A tyrosine flanked by a cysteine and a histidine marks the site studied here, a patch of loops and helices on a fibrinogen C-terminal domain-containing protein from a sea star (Asteroidea). The binder is a nanobody. All structures and binding outcomes are computational estimates, and none has been measured.

Target sequence: MQVDCSISSTEIQPSVLVDNAWIKRSCQDFAMEGHVVSGIYTIYPTALSHGLQVYCDMETDGGGWIVIQRRQDGSVDFYRDWADYQVGFGDLSGEFWIGNDILRNLTEKGTWQLRVDLEDWDNVAVYADYGQFQVLGDKYKLWVGSYIANSTAGDSLSSHNGKYFTTKDQDNDNGVYNCAEFSKGGWWYDNCYHSNLNGMYMYYQTQGDPASDGIVWSSWKEMLSLKKSSIKIKRLLV

Starting nanobody: QVQLQESGGGLVQAGGSLRLSCAASGSDLENLEVGWYRQAPGKQREFVAISWFTLTSEAGSVKGRFTISRDNAKNTVYLQMNSLEPEDTAVYYCNVKRGDTKYWGQGTQVTVSA

Structure prediction before any mutation:
Amino acid sequence: MQVDCSISSTEIQPSVLVDNAWIKRSCQDFAMEGHVVSGIYTIYPTALSHGLQVYCDMETDGGGWIVIQRRQDGSVDFYRDWADYQVGFGDLSGEFWIGNDILRNLTEKGTWQLRVDLEDWDNVAVYADYGQFQVLGDKYKLWVGSYIANSTAGDSLSSHNGKYFTTKDQDNDNGVYNCAEFSKGGWWYDNCYHSNLNGMYMYYQTQGDPASDGIVWSSWKEMLSLKKSSIKIKRLLV
Amino acid sequence: QVQLQESGGGLVQAGGSLRLSCAASGSDLENLEVGWYRQAPGKQREFVAISWFTLTSEAGSVKGRFTISRDNAKNTVYLQMNSLEPEDTAVYYCNVKRGDTKYWGQGTQVTVSA
Repeated sequence: MQVDCSISSTEIQPSVLVDNAWIKRSCQDFAMEGHVVSGIYTIYPTALSHGLQVYCDMETDGGGWIVIQRRQDGSVDFYRDWADYQVGFGDLSGEFWIGNDILRNLTEKGTWQLRVDLEDWDNVAVYADYGQFQVLGDKYKLWVGSYIANSTAGDSLSSHNGKYFTTKDQDNDNGVYNCAEFSKGGWWYDNCYHSNLNGMYMYYQTQGDPASDGIVWSSWKEMLSLKKSSIKIKRLLV
Repeated sequence: QVQLQESGGGLVQAGGSLRLSCAASGSDLENLEVGWYRQAPGKQREFVAISWFTLTSEAGSVKGRFTISRDNAKNTVYLQMNSLEPEDTAVYYCNVKRGDTKYWGQGTQVTVSA
């Protein structure tokens, strides 16, 4: 039985609606169909000519999140060149960066929200929510805004709004020195950062000393390096 | 090559205050990670405070009592130490990280009497 949404004109062109309704363009489309298991899904974003494998978080805050970054155990080196950050690296089932080209393409159209989930070495978890997220242009300029004040992690990303992405071999930051070389990562640096989630993974035995190059969300734990992070995006339905 | 000279240590009664200074030469401190560490007799060196650009952190045992600051025009790092306790007795070292290389001062003795 074919069931359509409310139709004001009493007629729906089946080929247009059926074609669009069957295409899963994001993790949210799977979540809306009742998928509740987090894992790897294939989506078909409008901005890409092919399917894209992503990790969907179906459990956090209503599910439907595309995970774009994860840190948990130090298994993947994040001190990478520009080319690696463009294409992405790591393992969707472990630590990874989705890729700046993918981020730009995914956020090209529509309004996207961003969520950061963080965990310290005492296993305390906090989060930061943003109502606007986009990555623009050849230098992957960050557009982030609408920090949600009830977030528990504090805001360590809005100060990076409008900054370009920088890696150790491509300096686009405002600092005198390449911030990626000192911070040991790739990020939207600005002389240098208030957050550094792609920094060096510091194991528990060394976590007690703050450092400039760790996994940092300064509004929460200053320069103490974190145990886990994940960054995820979801399209805001209008 | 960065050279560091600490000063301001000495003997103080419990509850008192000291201000340590660390003057740097051979490099500007403005864009460098700077910090203070201490070593008590018979113990391993431990972290006290760090400053990097606009960010600072202090060890939990001294938070609220010690404050790191810097004066980039004088190329100097400070440690303001308030409400000193006998357990704060140690040699205090300043530290600068330039690239992958750490530079250490000679240390200055702080002794807190009961």

Numbering runs sequentially along each chain, and residues belong to the nanobody unless assigned to the target. That tyrosine, target Y193, initially meets W52 and L55 of the CDR2 loop. Each mutant is compared with the parent sequence, meaning the best design so far.

What does E33->R + T54->E do in CDR1 and CDR2?

Result: A large predicted loss. E33 hydrogen-bonds to target S212, including its backbone, while T54 only grazes target H194. The mutant cannot be placed reliably. Arginine may disrupt the serine bonds, but either new charge could be responsible.

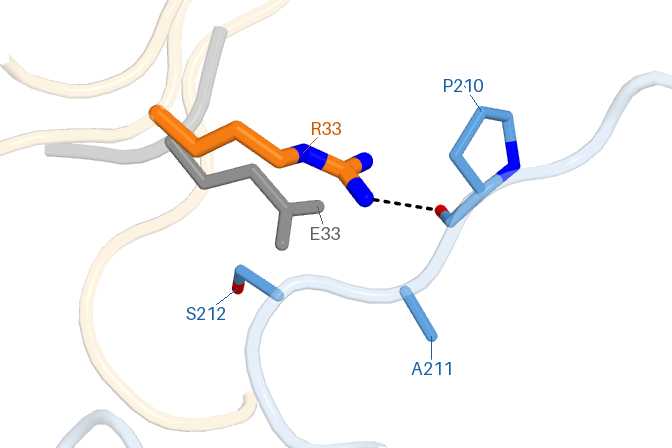
E33->R near target P210, A211 and S212, with the old side chain gray, the new one orange and target residues blue. These views use one predicted model apiece and draw its polar contacts as dashes; the text goes by what most predictions agree on, which may be fewer bonds.

How does I50->L + L55->T fare in CDR2?

Result: It comes out far behind in the prediction. I50 rests on target P210, and L55 lies against target Y193, S218 and M223. No dependable pose emerges, though a shorter, more polar threonine plausibly covers that largely hydrophobic patch less well.

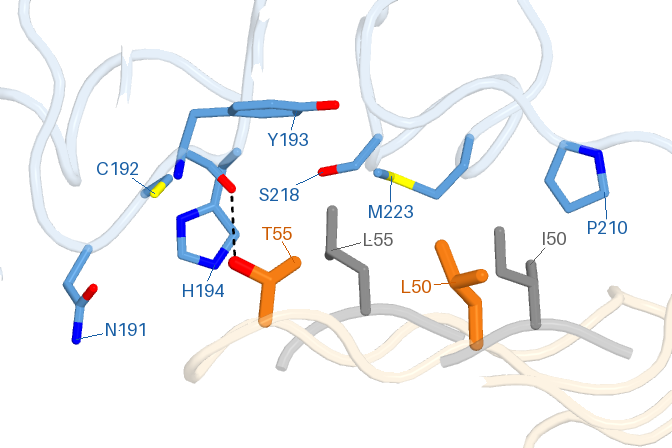
I50->L + L55->T with target Y193, P210, S218 and M223.

What happens with F53->Y + T56->H in the same loop?

Result: The pair is predicted to be tolerated, with no real gain, and is not kept. Y53 preserves the phenylalanine's packing against target N191 and C192 and adds a hydrogen bond to that asparagine. Position 56 merely brushes target E222 and M223 either way. An extra hydrogen bond need not improve a design.

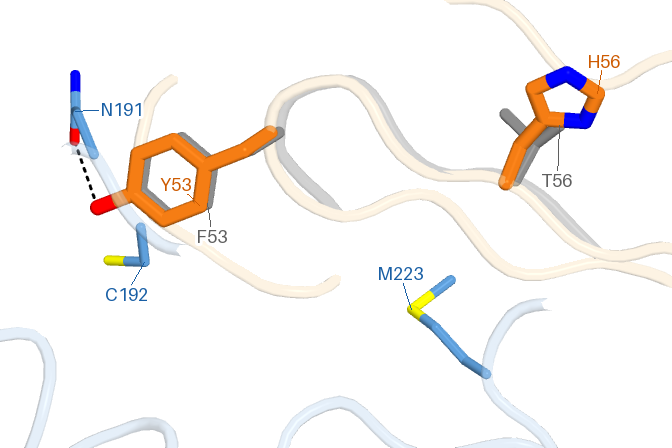
F53->Y + T56->H beside target N191, C192 and M223.

Where does W52->V + S57->N, also in CDR2, leave the design?

Result: It is predicted to bind more weakly. W52 spans target F182, C192, Y193, S212 and M223, while S57 touches target P210 and hydrogen-bonds to target E222. The new contacts are uncertain. Losing the broad ring may matter, but its effect cannot be separated from the asparagine's.

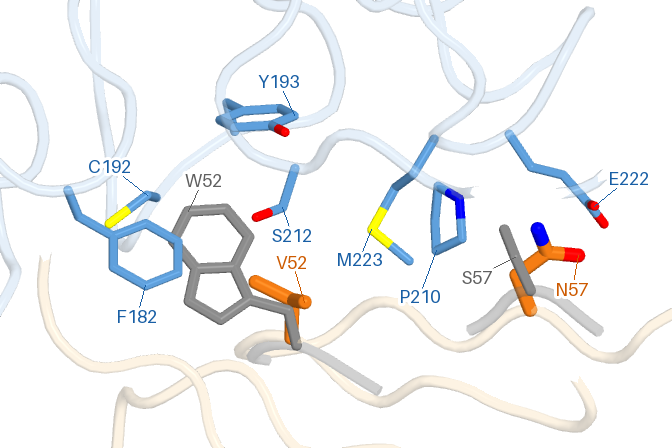
W52->V + S57->N among target F182, Y193, S212 and E222.

What about F53->M + L55->F, which moves an aromatic ring along CDR2?

Result: This mutant is far inferior by the score. The parent sequence sets F53 against target N191 and C192, and L55 against target Y193, S218 and M223. Both replacements remain hydrophobic, so shape may be the problem, although there is no trustworthy pose to confirm it.

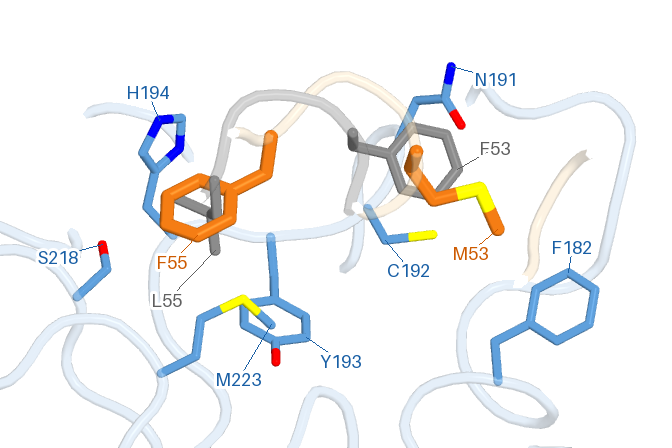
F53->M + L55->F with target N191, C192, Y193 and M223.

How does the prediction respond to L55->W + S57->H?

Result: The pair is predicted to be severely damaging. Bulky rings replace the leucine beside target Y193 and the serine bonded to target E222. Crowding is a reasonable guess, but the mutant's placement is unresolved.

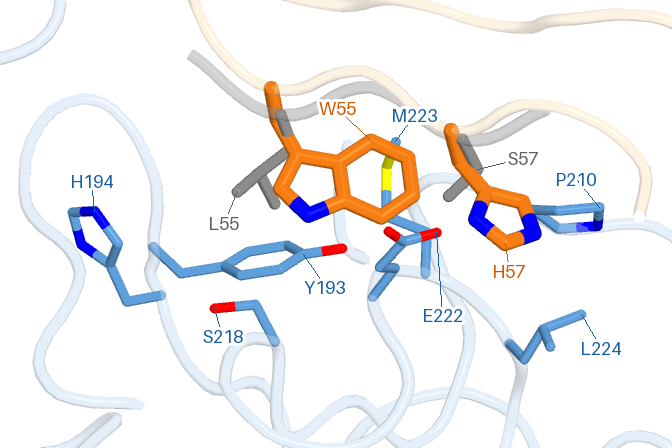
L55->W + S57->H laid onto the earlier design's pose, near target Y193, S218, E222 and M223.

What does I50->Q do by itself?

Result: A predicted loss. Glutamine keeps the contact with target P210 and reaches target M223, while N31 and F53 both gain target F182. However, E58 now lies near the like-charged target E222. That repulsion, or the cost of putting a polar amide against nonpolar side chains, may outweigh the added packing.

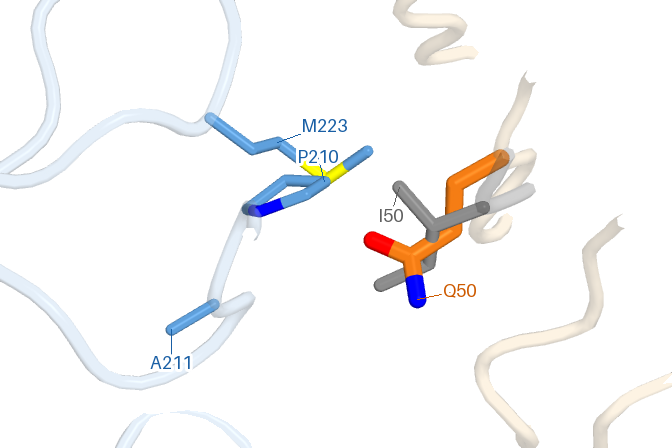
I50->Q beside target P210, A211 and M223.

What follows from N31->P + F53->Q, in CDR1 and CDR2?

Result: The mutant is predicted to bind more tightly and becomes the parent sequence. P31 retains the asparagine's contact with target Y177 and adds target F182, and D28 gains a hydrogen bond to target Y177. Q53 lies against target N191 and C192, as phenylalanine does. Proline restricts the backbone and may steady CDR1 against the two rings, though the gain belongs to the pair.

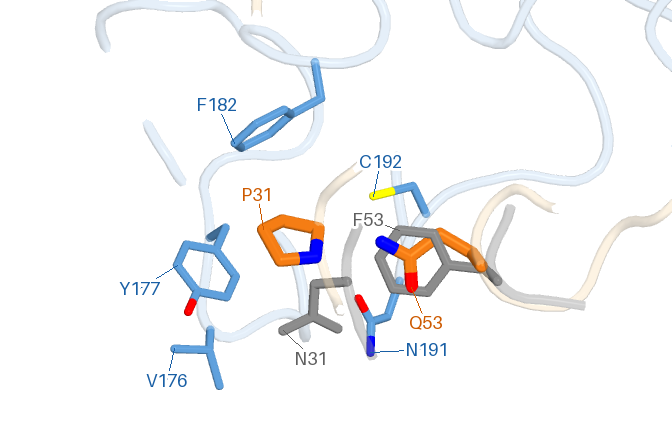
N31->P + F53->Q with target Y177, F182, N191 and C192.

How does a smaller ring fare in W52->H?

Result: It comes out ahead in the prediction and is carried forward. Of the tryptophan's partners, histidine keeps target S212 and gives up target F182, C192, Y193 and M223. Elsewhere, S57 gains packing against target P210, and I50 loses contact with target M223. These contacts do not readily explain the improvement.

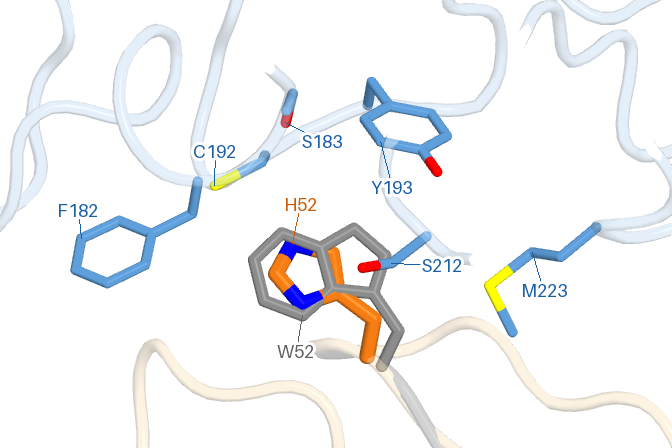
W52->H among target F182, C192, Y193, S212 and M223.

With P31, H52 and Q53 in place, what does I50->Q do?

Result: It is predicted to bind much more weakly. Isoleucine still rests on target P210 in the parent sequence, whereas the mutant has no reliable pose. Glutamine falls behind in both backgrounds, suggesting that this proline is better matched by a nonpolar neighbor.

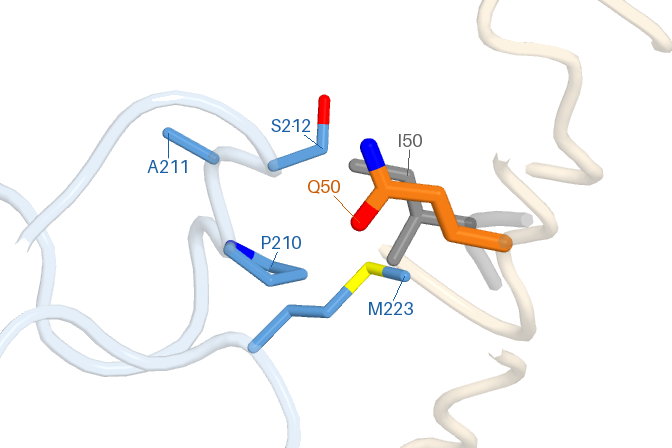
I50->Q near target P210, A211, S212 and M223.

What comes of I50->P + T54->F in CDR2?

Result: A large predicted loss. P50 gives up target P210 and finds no lasting partner, and the nanobody docks differently. Position 54 leaves the edge of target H194 to pack against target G90, L92, F96 and I98, forming a backbone-to-backbone hydrogen bond with target Q53. These contacts belong to another pose, so they say little about phenylalanine at the original site.

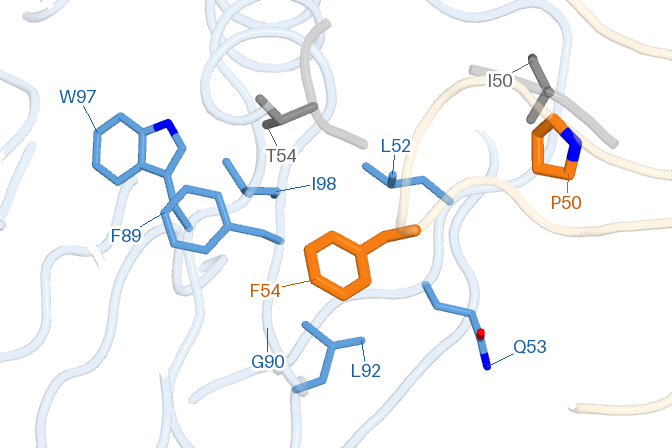
I50->P + T54->F, with the old binder laid onto the new pose near target Q53, G90, L92 and I98.

What is the effect of H52->V alone?

Result: The mutation is predicted to be highly damaging. Valine touches target F182 and M223 in place of target S212. The effects spread to CDR1, where D28 loses its bond to target Y177, P31 leaves target F182, and E33 loses its bond to the backbone of target S212. A flat ring at 52 may seat the neighboring loop in a way that a short, branched side chain cannot.

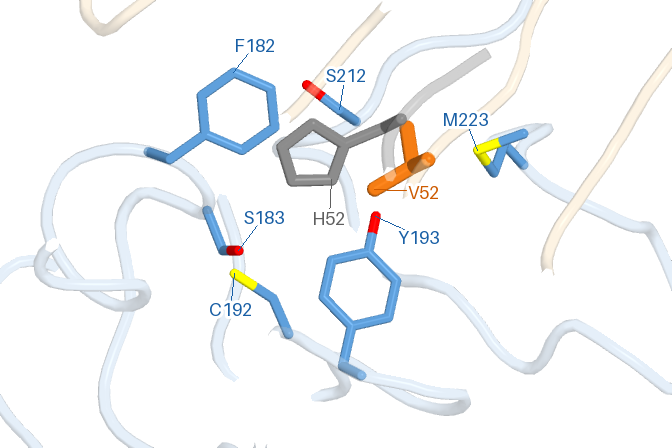
H52->V among target F182, Y193, S212 and M223.

How does CDR1 take the charges of P31->D + L32->K?

Result: The mutant falls far behind in the prediction. P31 meets target Y177 and F182, and L32 also leans on that phenylalanine. The new arrangement is too uncertain to read, but charged groups are costly to remove from water and may suit this aromatic surface poorly.

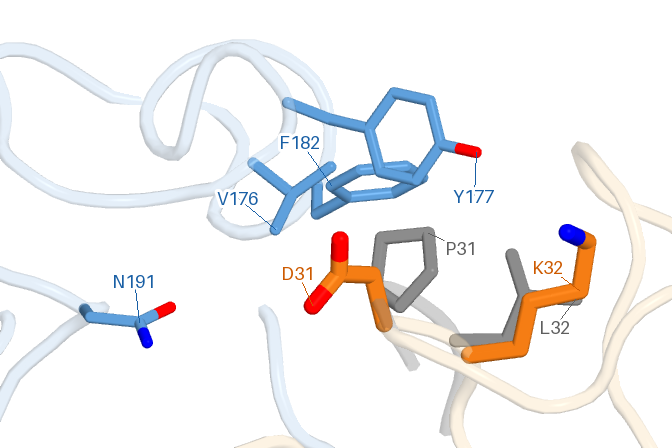
P31->D + L32->K beside target V176, Y177, F182 and N191.

What if E33->Q removes a charge from CDR1?

Result: The score is essentially unchanged, and E33 stays. Glutamine preserves the packing and hydrogen bonds with target S212 and removes a like-charge pairing with target D213, while I50 gains contact with target M223. Hydrogen bonding seems to matter more here than the negative charge.

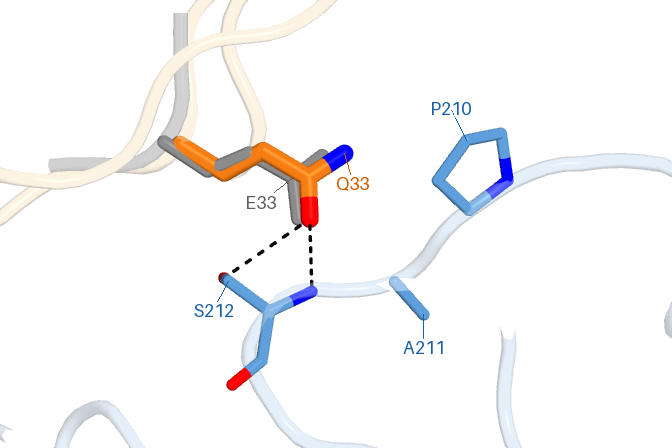
E33->Q near target P210, A211 and S212.

How does P31->L compare with the parent sequence?

Result: It is greatly inferior by the score. Leucine keeps target Y177 but loses target F182, and the bond from D28 to target Y177 disappears. These are the contacts that arrive with N31->P + F53->Q, suggesting that proline's shape supplies something hydrophobicity alone does not.

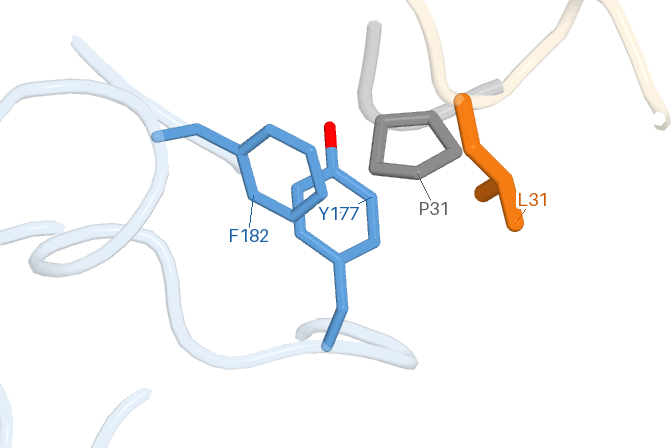
P31->L beside target Y177 and F182.

What does I50->L do on its own?

Result: It is predicted to be tolerated, about level with the parent sequence, which keeps I50. Leucine maintains contact with target P210 and also meets target A211 and M223. This points toward L55->T as the cause of the earlier loss with I50->L + L55->T, although the background differs.

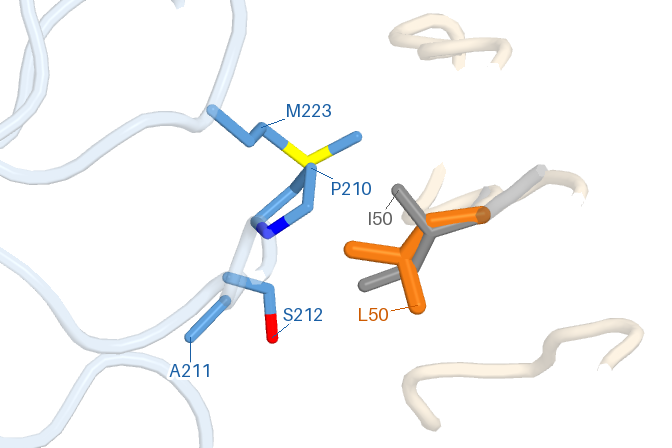
I50->L with target P210, A211, S212 and M223.

What happens in CDR2 with H52->F + T54->R?

Result: The pair is predicted to be advantageous, and both mutations are kept. F52 retains the histidine's contact with target S212 and adds target F182, C192 and Y193. Where threonine only skims target H194, R54 packs against it and hydrogen-bonds to the backbone of target D190. D100 regains the starting design's salt bridge with target K184, while S57 loses contact with target P210. Aromatic packing and arginine's reach could both help, but neither mutation is tested alone.

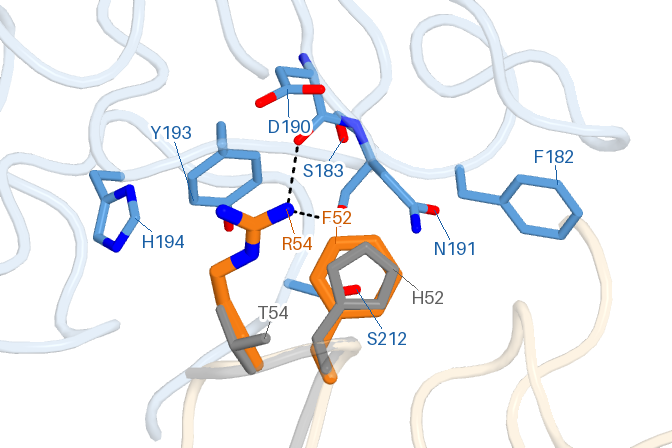
H52->F + T54->R among target F182, D190, Y193, H194 and S212.

The best design overall carries N31->P + W52->F + F53->Q + T54->R. It is predicted to bind far more tightly than the starting nanobody, and its interface is modelled with confidence.

Final sequence: QVQLQESGGGLVQAGGSLRLSCAASGSDLEPLEVGWYRQAPGKQREFVAISFQRLTSEAGSVKGRFTISRDNAKNTVYLQMNSLEPEDTAVYYCNVKRGDTKYWGQGTQVTVSA

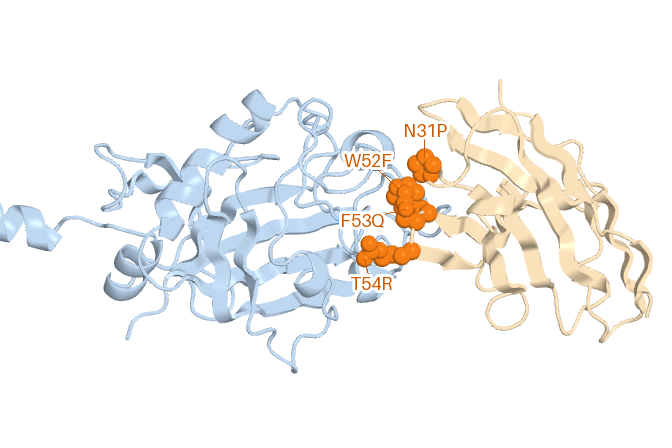
The whole final complex, with the target pale blue, the binder pale orange and side chains that differ from the start as orange spheres.

In CDR1, the predictions favor proline at 31 against target Y177 and F182, with L32 alongside, and glutamate or glutamine at 33 to hydrogen-bond with target S212. In CDR2, they favor isoleucine or leucine at 50 against target P210, and a flat ring at 52. Histidine outperforms tryptophan there, and the best combination sets F52 against target F182, C192 and Y193 while R54 reaches target D190 and H194. Position 53 appears more flexible, meeting target N191 and C192 as phenylalanine, tyrosine or glutamine.

Leucine is the safest choice at 55, against target Y193, S218 and M223, as is serine at 57, although both are replaced only in paired mutations. The modelled interface also includes framework F47 on target D209 and P210, and salt bridges from framework K63 to target E222 and from CDR3 residues K97 and D100 to target D213 and K184, respectively. No mutation tests their importance.

The predictions argue against leucine at 31, glutamine at 50 and valine at 52. With less certainty about which mutation is responsible, they also discourage charges at 31 and 32, arginine at 33 with glutamate at 54, proline at 50 with phenylalanine at 54, and threonine or a bulky ring at 55.